Editing a nanobody against a putative nitroreductase

A tryptophan on a beta strand, with several arginines nearby, marks the site considered here on a putative NAD(P)H nitroreductase from Gammaproteobacteria. The binder is a nanobody, whose binding loops are CDR1, CDR2 and CDR3. All structures and binding outcomes below are computed predictions, not measurements.

Target sequence: MDALTALTTRRSSAKLCAPAPDAQAMAHIVSAMLRAPDHALLRPWRYLQVEGEGLSALGEVFVQAMLKRDPQLTPEAQARYRNMPLRAPLMLIGILSPVEHPKVPVHEQLLSAGCGLHAALLTAHALGFGGIWRTGDLAEDAHVKQALGLAAHEQIVGFLYLGSVDGEMRDKPQPEAAAHVRQWP

Starting nanobody: QVQLQESGGGLVQPGGSLRLSCAASGFAFRAESMYWVRQAPEKGLEWVSTIKSNGRTKYYKESVKGRFTVSRDNAKNTLYLQMNSLKPEDAAQYYCATSDFGYREDEFDYRGQGTQVTVSS

Computed backbone of the complex, before any changes:
């Protein structure tokens, strides 16, 4: 897929199945992700790649996090949380590892990490895969952060689900450019 | 399985009030963020309000801020939306919603069948 087509047709796909991107596809995805714009070359990020039995292990982490919040959680509800990572054959977890720097505030470092995850989605799309970037309460959960080995100053930028698209691609209306872009002065 | 049932819609005059309710089951309601979204005819889903699990952290679409109040009763697994000073632009099908711990796009993984709010002179 050429770059302009990839950039203008990228969309999130929540219905994902096997196969995951193979090792060669993941090498392209990672290479693109690591080229994110990065003030002062801080590289204020790290990533966890989760697949196979690792997805099941993450599911148990999610269940334990939810049981801490609601100890009366039914077995059916527990099964839902256990299965969340299994909705795709591969997940990339983006982590902001901020660096104290006199000229680079943390919000710029967060933007750099976000650009990396966006580039991963874009590259997966260009290679014929789909994905969706998820966050939410589990991304902010203390148990999840501890289980994934985050330091106190680190934060989860997102759970990036990747795989083959399962089902129909839904067309979305394009935003009107005039609503968002104006000539200046 | 996640089940969400909205109620409390109806016909009201401009400036009137309605209180919507949402009965929830099949997930950890007390531990999840909950959302109100709405859809006018032939339009996309529009986010209206968010309430975090603690019941105190609330967010509103700017056009409803000061007029709408979201609340939750975690003991009863019920979400509420108090809508005051209703305007014709508020007329829509209202849904309560939740998501599998993340929505980066304008999609919600679960929503009910909705309740209709009609505002007419």
């Amino acid at each position: 897929m050429d770059a302009l087509t990839a950039l203008t047709t990228r969309r999130s796909s929540a219905k994902l199945c096997a196969p995951a991107p193979d090792a060669q596809a993941m090498a392209h995805i990672v290479s693109a992700m690591l080229r994110a714009p990065d003030h002062a070359l801080l590289r204020p990020w790290r990533y966890l790649q989760v697949e196979g039995e690792g997805l099941s292990a993450l599911g148990e982490v999610f269940v334990q996090a939810m049981l801490k919040r609601d100890p009366q959680l039914t077995p059916e509800a527990q099964a839902r949380y256990r299965n969340m990572p299994l909705r795709a054959p591969l997940m990339l977890i983006g982590i902001l590892s901020p660096v104290e720097h006199p000229k680079v505030p943390v919000h710029e470092q967060l933007l750099s990490a976000g650009c990396g995850l966006h580039a991963a989605l874009l590259t997966a799309h260009a290679l014929g895969f789909g994905g969706i970037w998820r966050t939410g309460d589990l991304a902010e959960d203390a148990h999840v952060k501890q289980a994934l080995g985050l330091a106190a100053h680190e934060q989860i930028v997102g759970f990036l689900y990747l795989g083959s698209v399962d089902g129909e691609m839904r067309d979305k209306p394009q935003p009107e450019a005039a609503a968002h872009v104006r000539q200046w002065p | 399985q996640v089940q969400l049932q909205e109620s409390g819609g109806g016909l009201v005059q401009p400036g009137g009030s309605l209180r919507l309710s949402c009965a929830a089951s099949g997930f950890a309601f007390r531990a999840e963020s909950m959302y109100w979204v709405r859809q006018a005819p032939e339009k996309g889903l529009e986010w209206v309000s968010t309430i975090k699990s603690n019941g105190r952290t609330k967010y509103y679409k700017e056009s409803v801020k000061g007029r709408f109040t979201v609340s939750r009763d975690n003991a009863k697994n019920t979400l509420y939306l108090q809508m005051n000073s209703l305007k014709p632009e508020d007329a829509a099908q209202y849904y309560c919603a939740t998501s599998d711990f993340g929505y980066r796009e304008d999609e919600f993984d679960y929503r009910g069948q909705g309740t209709q709010v009609t505002v007419s002179s």

Numbering is sequential along each chain and follows no antibody scheme. Each step edits the working design, meaning the best so far.

Step 1 changes R to Y at position 30 in CDR1 and R to I at position 104 in CDR3. The first arginine forms a salt bridge with target D70, and the second rests against target W133. Does the pair help or harm binding?

Result: Neither, really, by prediction. Tyrosine hydrogen-bonds to D70 and isoleucine touches target W133 and R134, perhaps adequate substitutes, though some CDR1 contacts disappear.

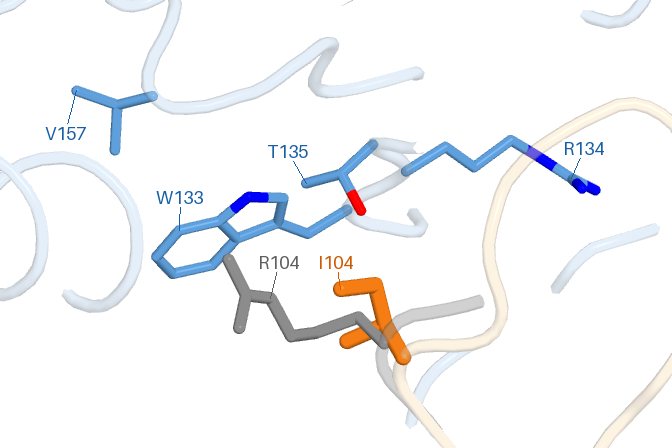
R to I at position 104 near target W133 and R134, with the old side chain gray, the new orange and the target blue. The close-ups each come from a single predicted structure, whose polar contacts are dashed; the text goes by what most predictions agree on, which may be fewer bonds.

Step 2 changes R to N at position 30, removing the charge that pairs with target D70. Would skipping this edit mean missing a better binder?

Result: No, predicted binding is about the same. Asparagine still touches D70, suggesting that the salt bridge is dispensable.

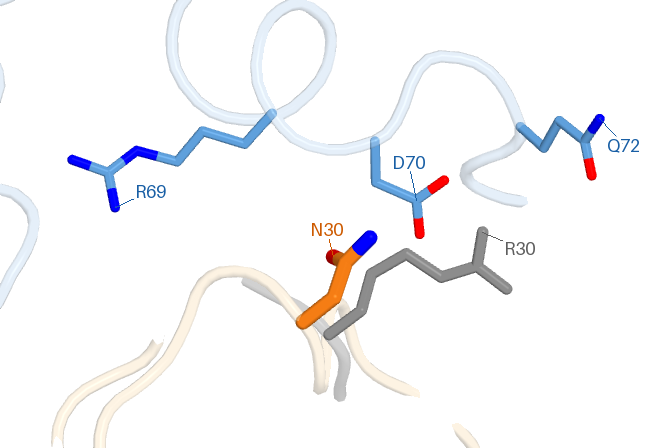
R to N at position 30, beside target R69, D70 and Q72.

Step 3 changes E to N at position 105 in CDR3. The glutamate forms salt bridges with target R10 and K172 and hydrogen-bonds to S12. Is this edit neutral?

Result: Yes, roughly neutral as modelled. Asparagine makes no lasting target contact, so those interactions apparently add little here.

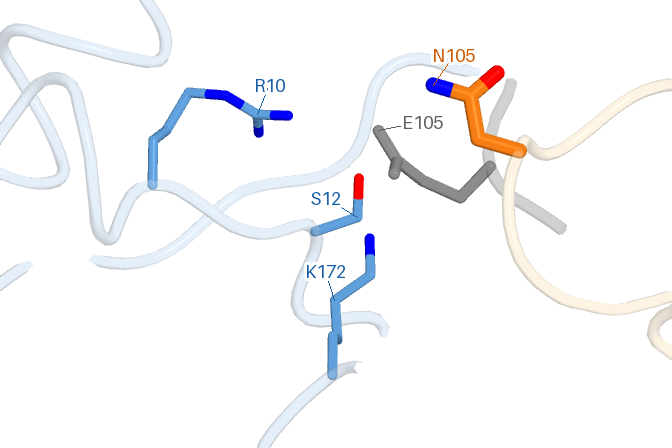
E to N at position 105, with target R10, S12 and K172.

Step 4 changes E to R at position 32 in CDR1. The glutamate pairs with target R80 and lies against Y81, hydrogen-bonding to it. Is the variant better, worse or the same?

Result: Worse, by prediction, and the nanobody cannot be placed reliably. A positive charge facing R80 probably turns attraction into repulsion.

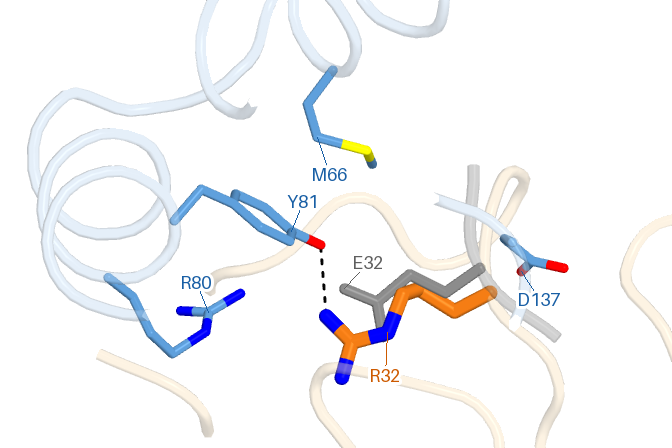
E to R at position 32, near target R80 and Y81.

Step 5 changes A to W at position 28 in CDR1 and E to T at position 105. The alanine touches target L73 and Y81, its backbone bonding to Y81, while the glutamate reaches target R10, S12 and K172. Does affinity rise?

Result: No, predicted affinity falls, and the binding geometry is uncertain. Since position 105 tolerates asparagine, the bulky tryptophan is a suspect, but neither edit is tested alone.

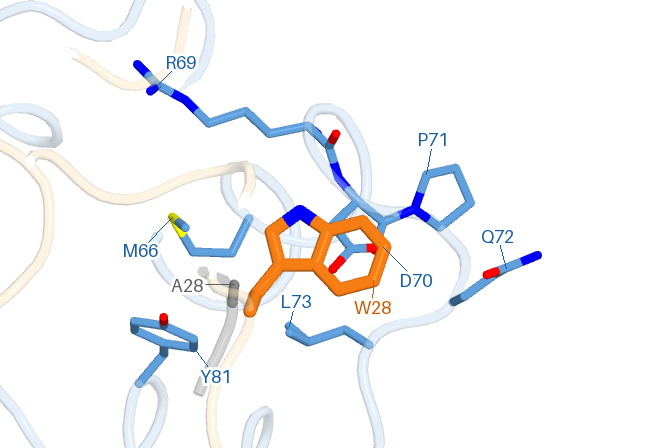
A to W at position 28, overlaid on the earlier pose near target M66, L73 and Y81.

Step 6 changes A to L at position 28, enlarging the side chain beside target L73 and Y81. Does this help or harm?

Result: Neither, in the prediction. Leucine touches target D70 and L73 and preserves the backbone bond to Y81, which may matter more than side-chain packing.

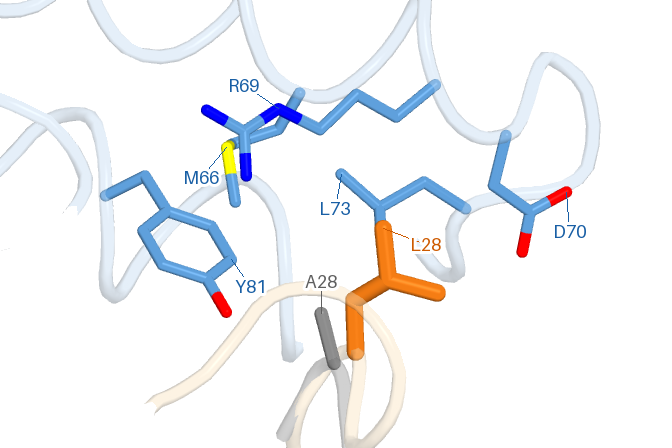
A to L at position 28, among target D70, L73 and Y81.

Step 7 changes F to G at position 101 in CDR3, removing a ring that lies against target M84 and L138. Would dropping this edit mean missing a better binder?

Result: Yes, it is predicted to bind better and joins the working design. Glycine only grazes target R134, T135 and G136, but binder Y103 now meets W133 and makes backbone hydrogen bonds to it and to target S12. Glycine's small size and flexibility plausibly let the loop settle along the strand.

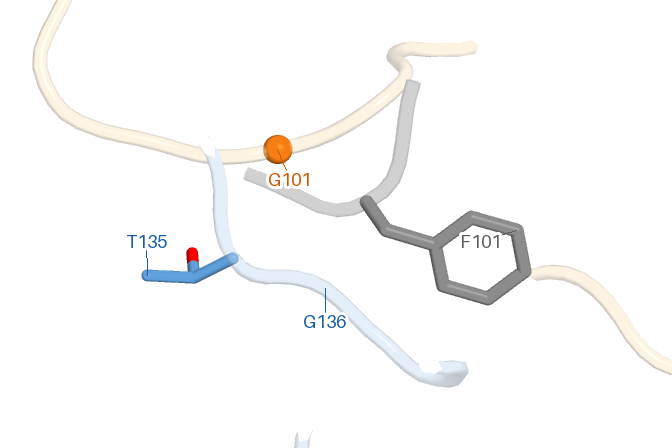
F to G at position 101 near target T135 and G136, with the earlier binder overlaid on the variant's pose.

Step 8 changes G to D at position 102 in CDR3, where the backbone hydrogen-bonds to target T135. Is this neutral?

Result: No, it is predicted to be detrimental, and no dependable pose emerges. The loop may lack room for a side chain here, or need backbone angles that favor glycine.

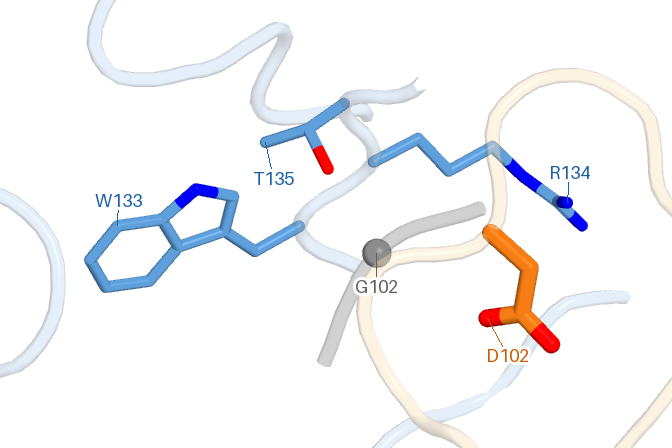
G to D at position 102, beside target W133, R134 and T135.

Step 9 changes Y to H at position 103 in CDR3. The tyrosine leans on target W133, with backbone bonds to W133 and S12. Is the variant better, worse or the same?

Result: About the same, as computed. Histidine touches target I132 and R134 instead, which may offset the lost bonds.

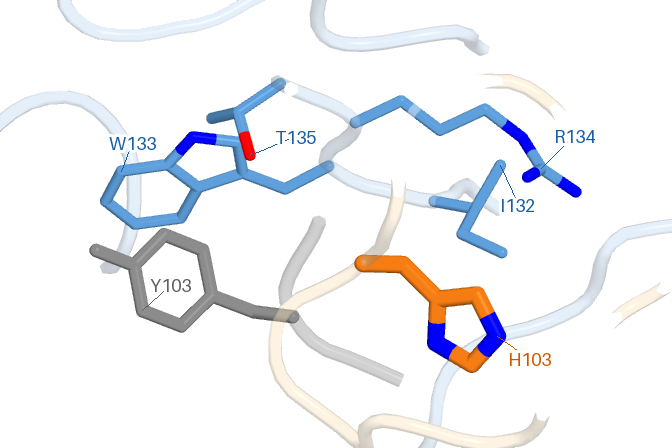
Y to H at position 103, along target I132 through T135.

Step 10 changes Y to F at position 103 and R to E at position 104. The tyrosine engages target S12 and W133, and the arginine currently touches target I132. Is there a gain in affinity?

Result: Yes, predicted affinity improves, and both edits are kept. Phenylalanine retains the backbone bonds and sits against target W133 and T135. Glutamate pairs with target R10 and hydrogen-bonds to S12 and, through its backbone, K172. Binder G101 gains a backbone bond to T135, while binder E105 gives up R10. An acid plausibly suits this positive patch, though the credit cannot be divided between the edits.

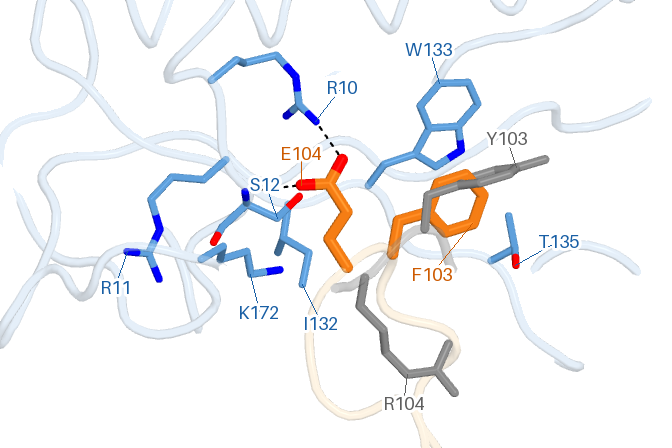
Y to F at position 103 and R to E at position 104, with target R10, S12, W133 and K172.

Step 11 changes D to Y at position 100 in CDR3, where aspartate forms salt bridges with target R80 and R87. Does this help or harm?

Result: It harms predicted binding. Tyrosine contacts target M84, R87 and R134 and hydrogen-bonds to R87, but this apparently cannot replace a negative charge among arginines.

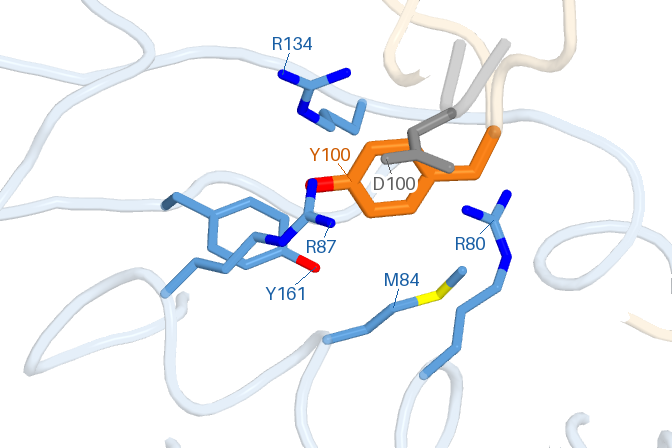
D to Y at position 100, amid target R80, M84, R87 and R134.

Step 12 changes S to D at position 33 in CDR1 and D to L at position 109 in CDR3. The serine hydrogen-bonds to target D137, and the aspartate pairs with target R134. Would discarding the pair cost a better binder?

Result: No, modelled binding is about the same. Neither new residue holds a steady target contact. A new backbone bond from binder D100 to R134 may partly compensate.

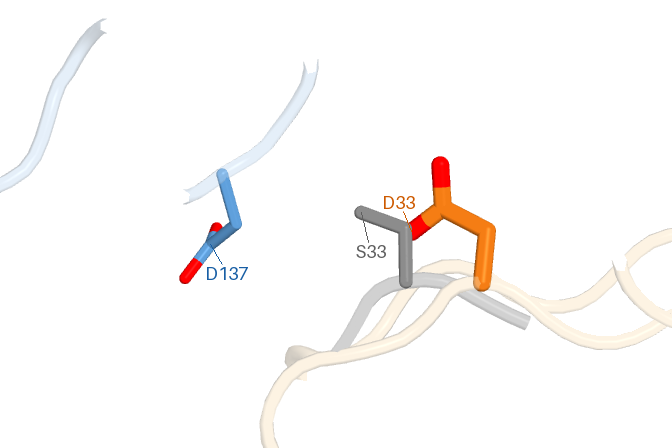
S to D at position 33, beside target D137.

Step 13 changes E to N at position 32 and D to Q at position 100. The glutamate engages target R80 and Y81, and the aspartate target R80 and R87. Is exchanging these acids for amides neutral for binding?

Result: No, predicted binding is far worse, with no trustworthy placement. Amides can hydrogen-bond but carry no charge, so the lost salt bridges are the likely cause.

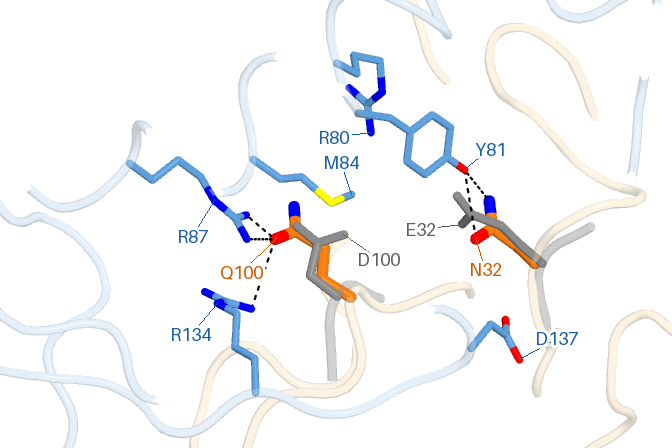
E to N at position 32 and D to Q at position 100, near target R80, Y81 and R87.

Step 14 changes E to W at position 32 and D to W at position 100, replacing the same acids facing target R80, Y81 and R87. Is the variant better, worse or the same?

Result: Far worse in the prediction, again without a reliable pose. Large rings seem no substitute for charge and may also crowd the site.

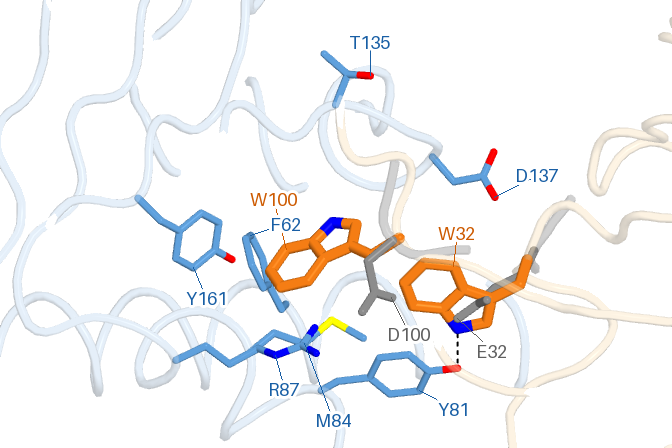
E to W at position 32 and D to W at position 100, near target Y81, M84 and R87.

Step 15 changes A to Y at position 31 in CDR1, where alanine rests against target R69. Does affinity increase?

Result: No, predicted affinity drops. Tyrosine touches target M66 and R69 and bonds to the R69 backbone, but binder A28 loses target M66 and L73, and binder R30 loses D70. The ring may push its neighbors away.

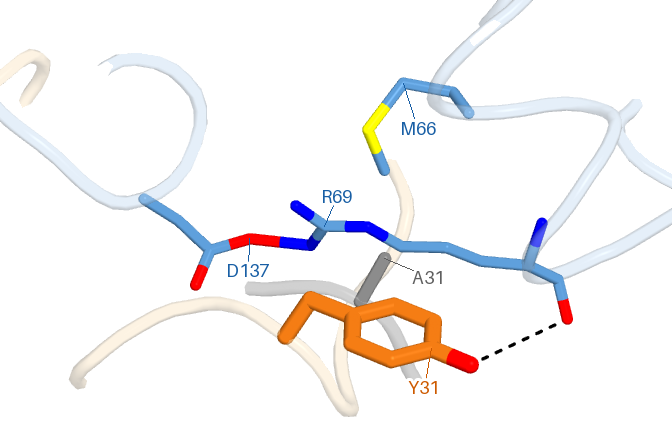
A to Y at position 31, with target M66, R69 and D137.

Step 16 changes G to F at position 101 and E to F at position 104. The glycine bonds to the backbone of target T135, and the glutamate holds target R10, S12 and K172. Does the pair help or harm?

Result: It greatly harms predicted binding, and the pose shifts. Binder F101 nestles among target residues including F62, M84, L138 and F159, with backbone bonds to T135 and G136. However, binder F104 touches only target W133, and binder F103 loses its backbone bonds. The added packing seemingly cannot repay the lost polar network, though neither edit is isolated.

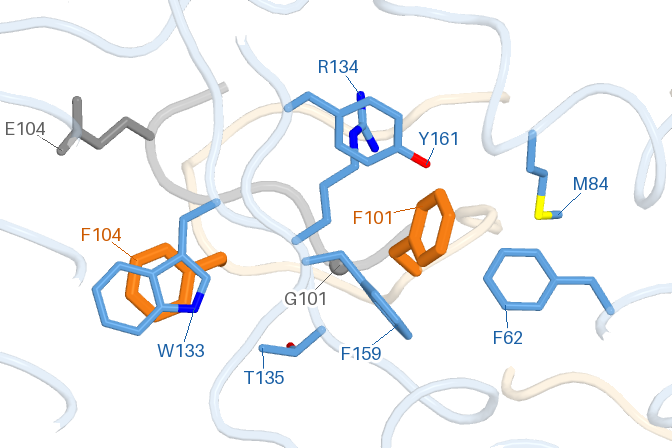
G to F at position 101 and E to F at position 104, with target F62, M84, W133 and F159.

Step 17 changes A to G at position 28. The alanine now touches target M66, L73 and Y81, its backbone bonding to Y81. Would leaving this edit out mean missing a better binder?

Result: Yes, predicted binding improves, and the edit is kept. Glycine retains only the Y81 bond, while binder A31 gains contact with M66 and a backbone bond to target R69. Since leucine is tolerated here, the benefit may come from backbone freedom more than from relief of crowding.

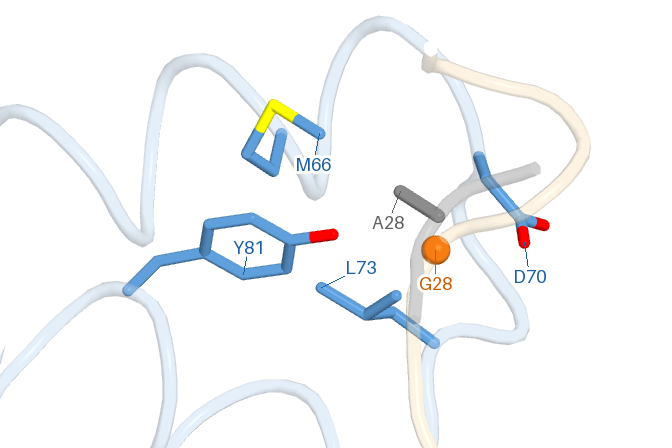
A to G at position 28, near target M66, L73 and Y81.

Step 18 changes Y to E at position 110 in CDR3. The tyrosine lies against target R80 and hydrogen-bonds to it. Is this neutral?

Result: No, it is predicted to be beneficial and is kept. Glutamate forms a salt bridge with R80, while binder D100 trades R80 for target R134 and gains a backbone bond to T135. The extra acid probably lets the binder satisfy the arginine cluster more fully.

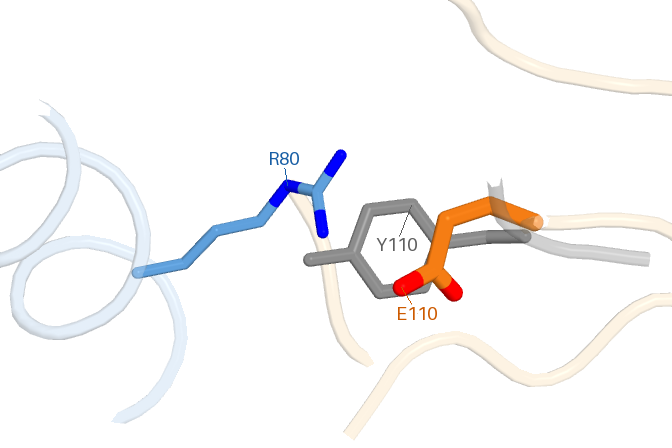
Y to E at position 110, beside target R80.

The best design carries the edits of steps 7, 10, 17 and 18, giving binder G28, G101, F103, E104 and E110. It is predicted to bind far better than the start, with a confidently modelled interface.

Final sequence: QVQLQESGGGLVQPGGSLRLSCAASGFGFRAESMYWVRQAPEKGLEWVSTIKSNGRTKYYKESVKGRFTVSRDNAKNTLYLQMNSLKPEDAAQYYCATSDGGFEEDEFDERGQGTQVTVSS

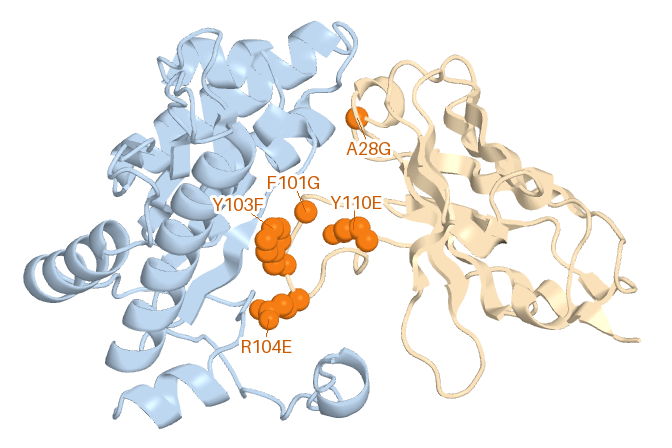
The final complex, with the target pale blue, the binder pale orange and side chains that differ from the start as orange spheres.

Against this target, the predictions favor well-placed acids. Binder E32, D100 and E110 meet the cluster of target R80, R87 and R134, while binder E104 meets target R10 and S12. They also favor close backbone contact, with glycine at binder position 28 beside target Y81, glycines at 101 and 102 near target T135, and an aromatic residue at 103 against target W133. Binder positions 30 and 105 appear more forgiving, as do 33 and 109 when edited together.

The predictions disfavor removing or reversing the charges at binder positions 32 and 100, placing aspartate at 102 or tyrosine at 31 and, judging partly from paired edits, putting large rings at 28 or 101. Extra packing seems a poor trade wherever it displaces the central salt bridges or the backbone hydrogen bonds.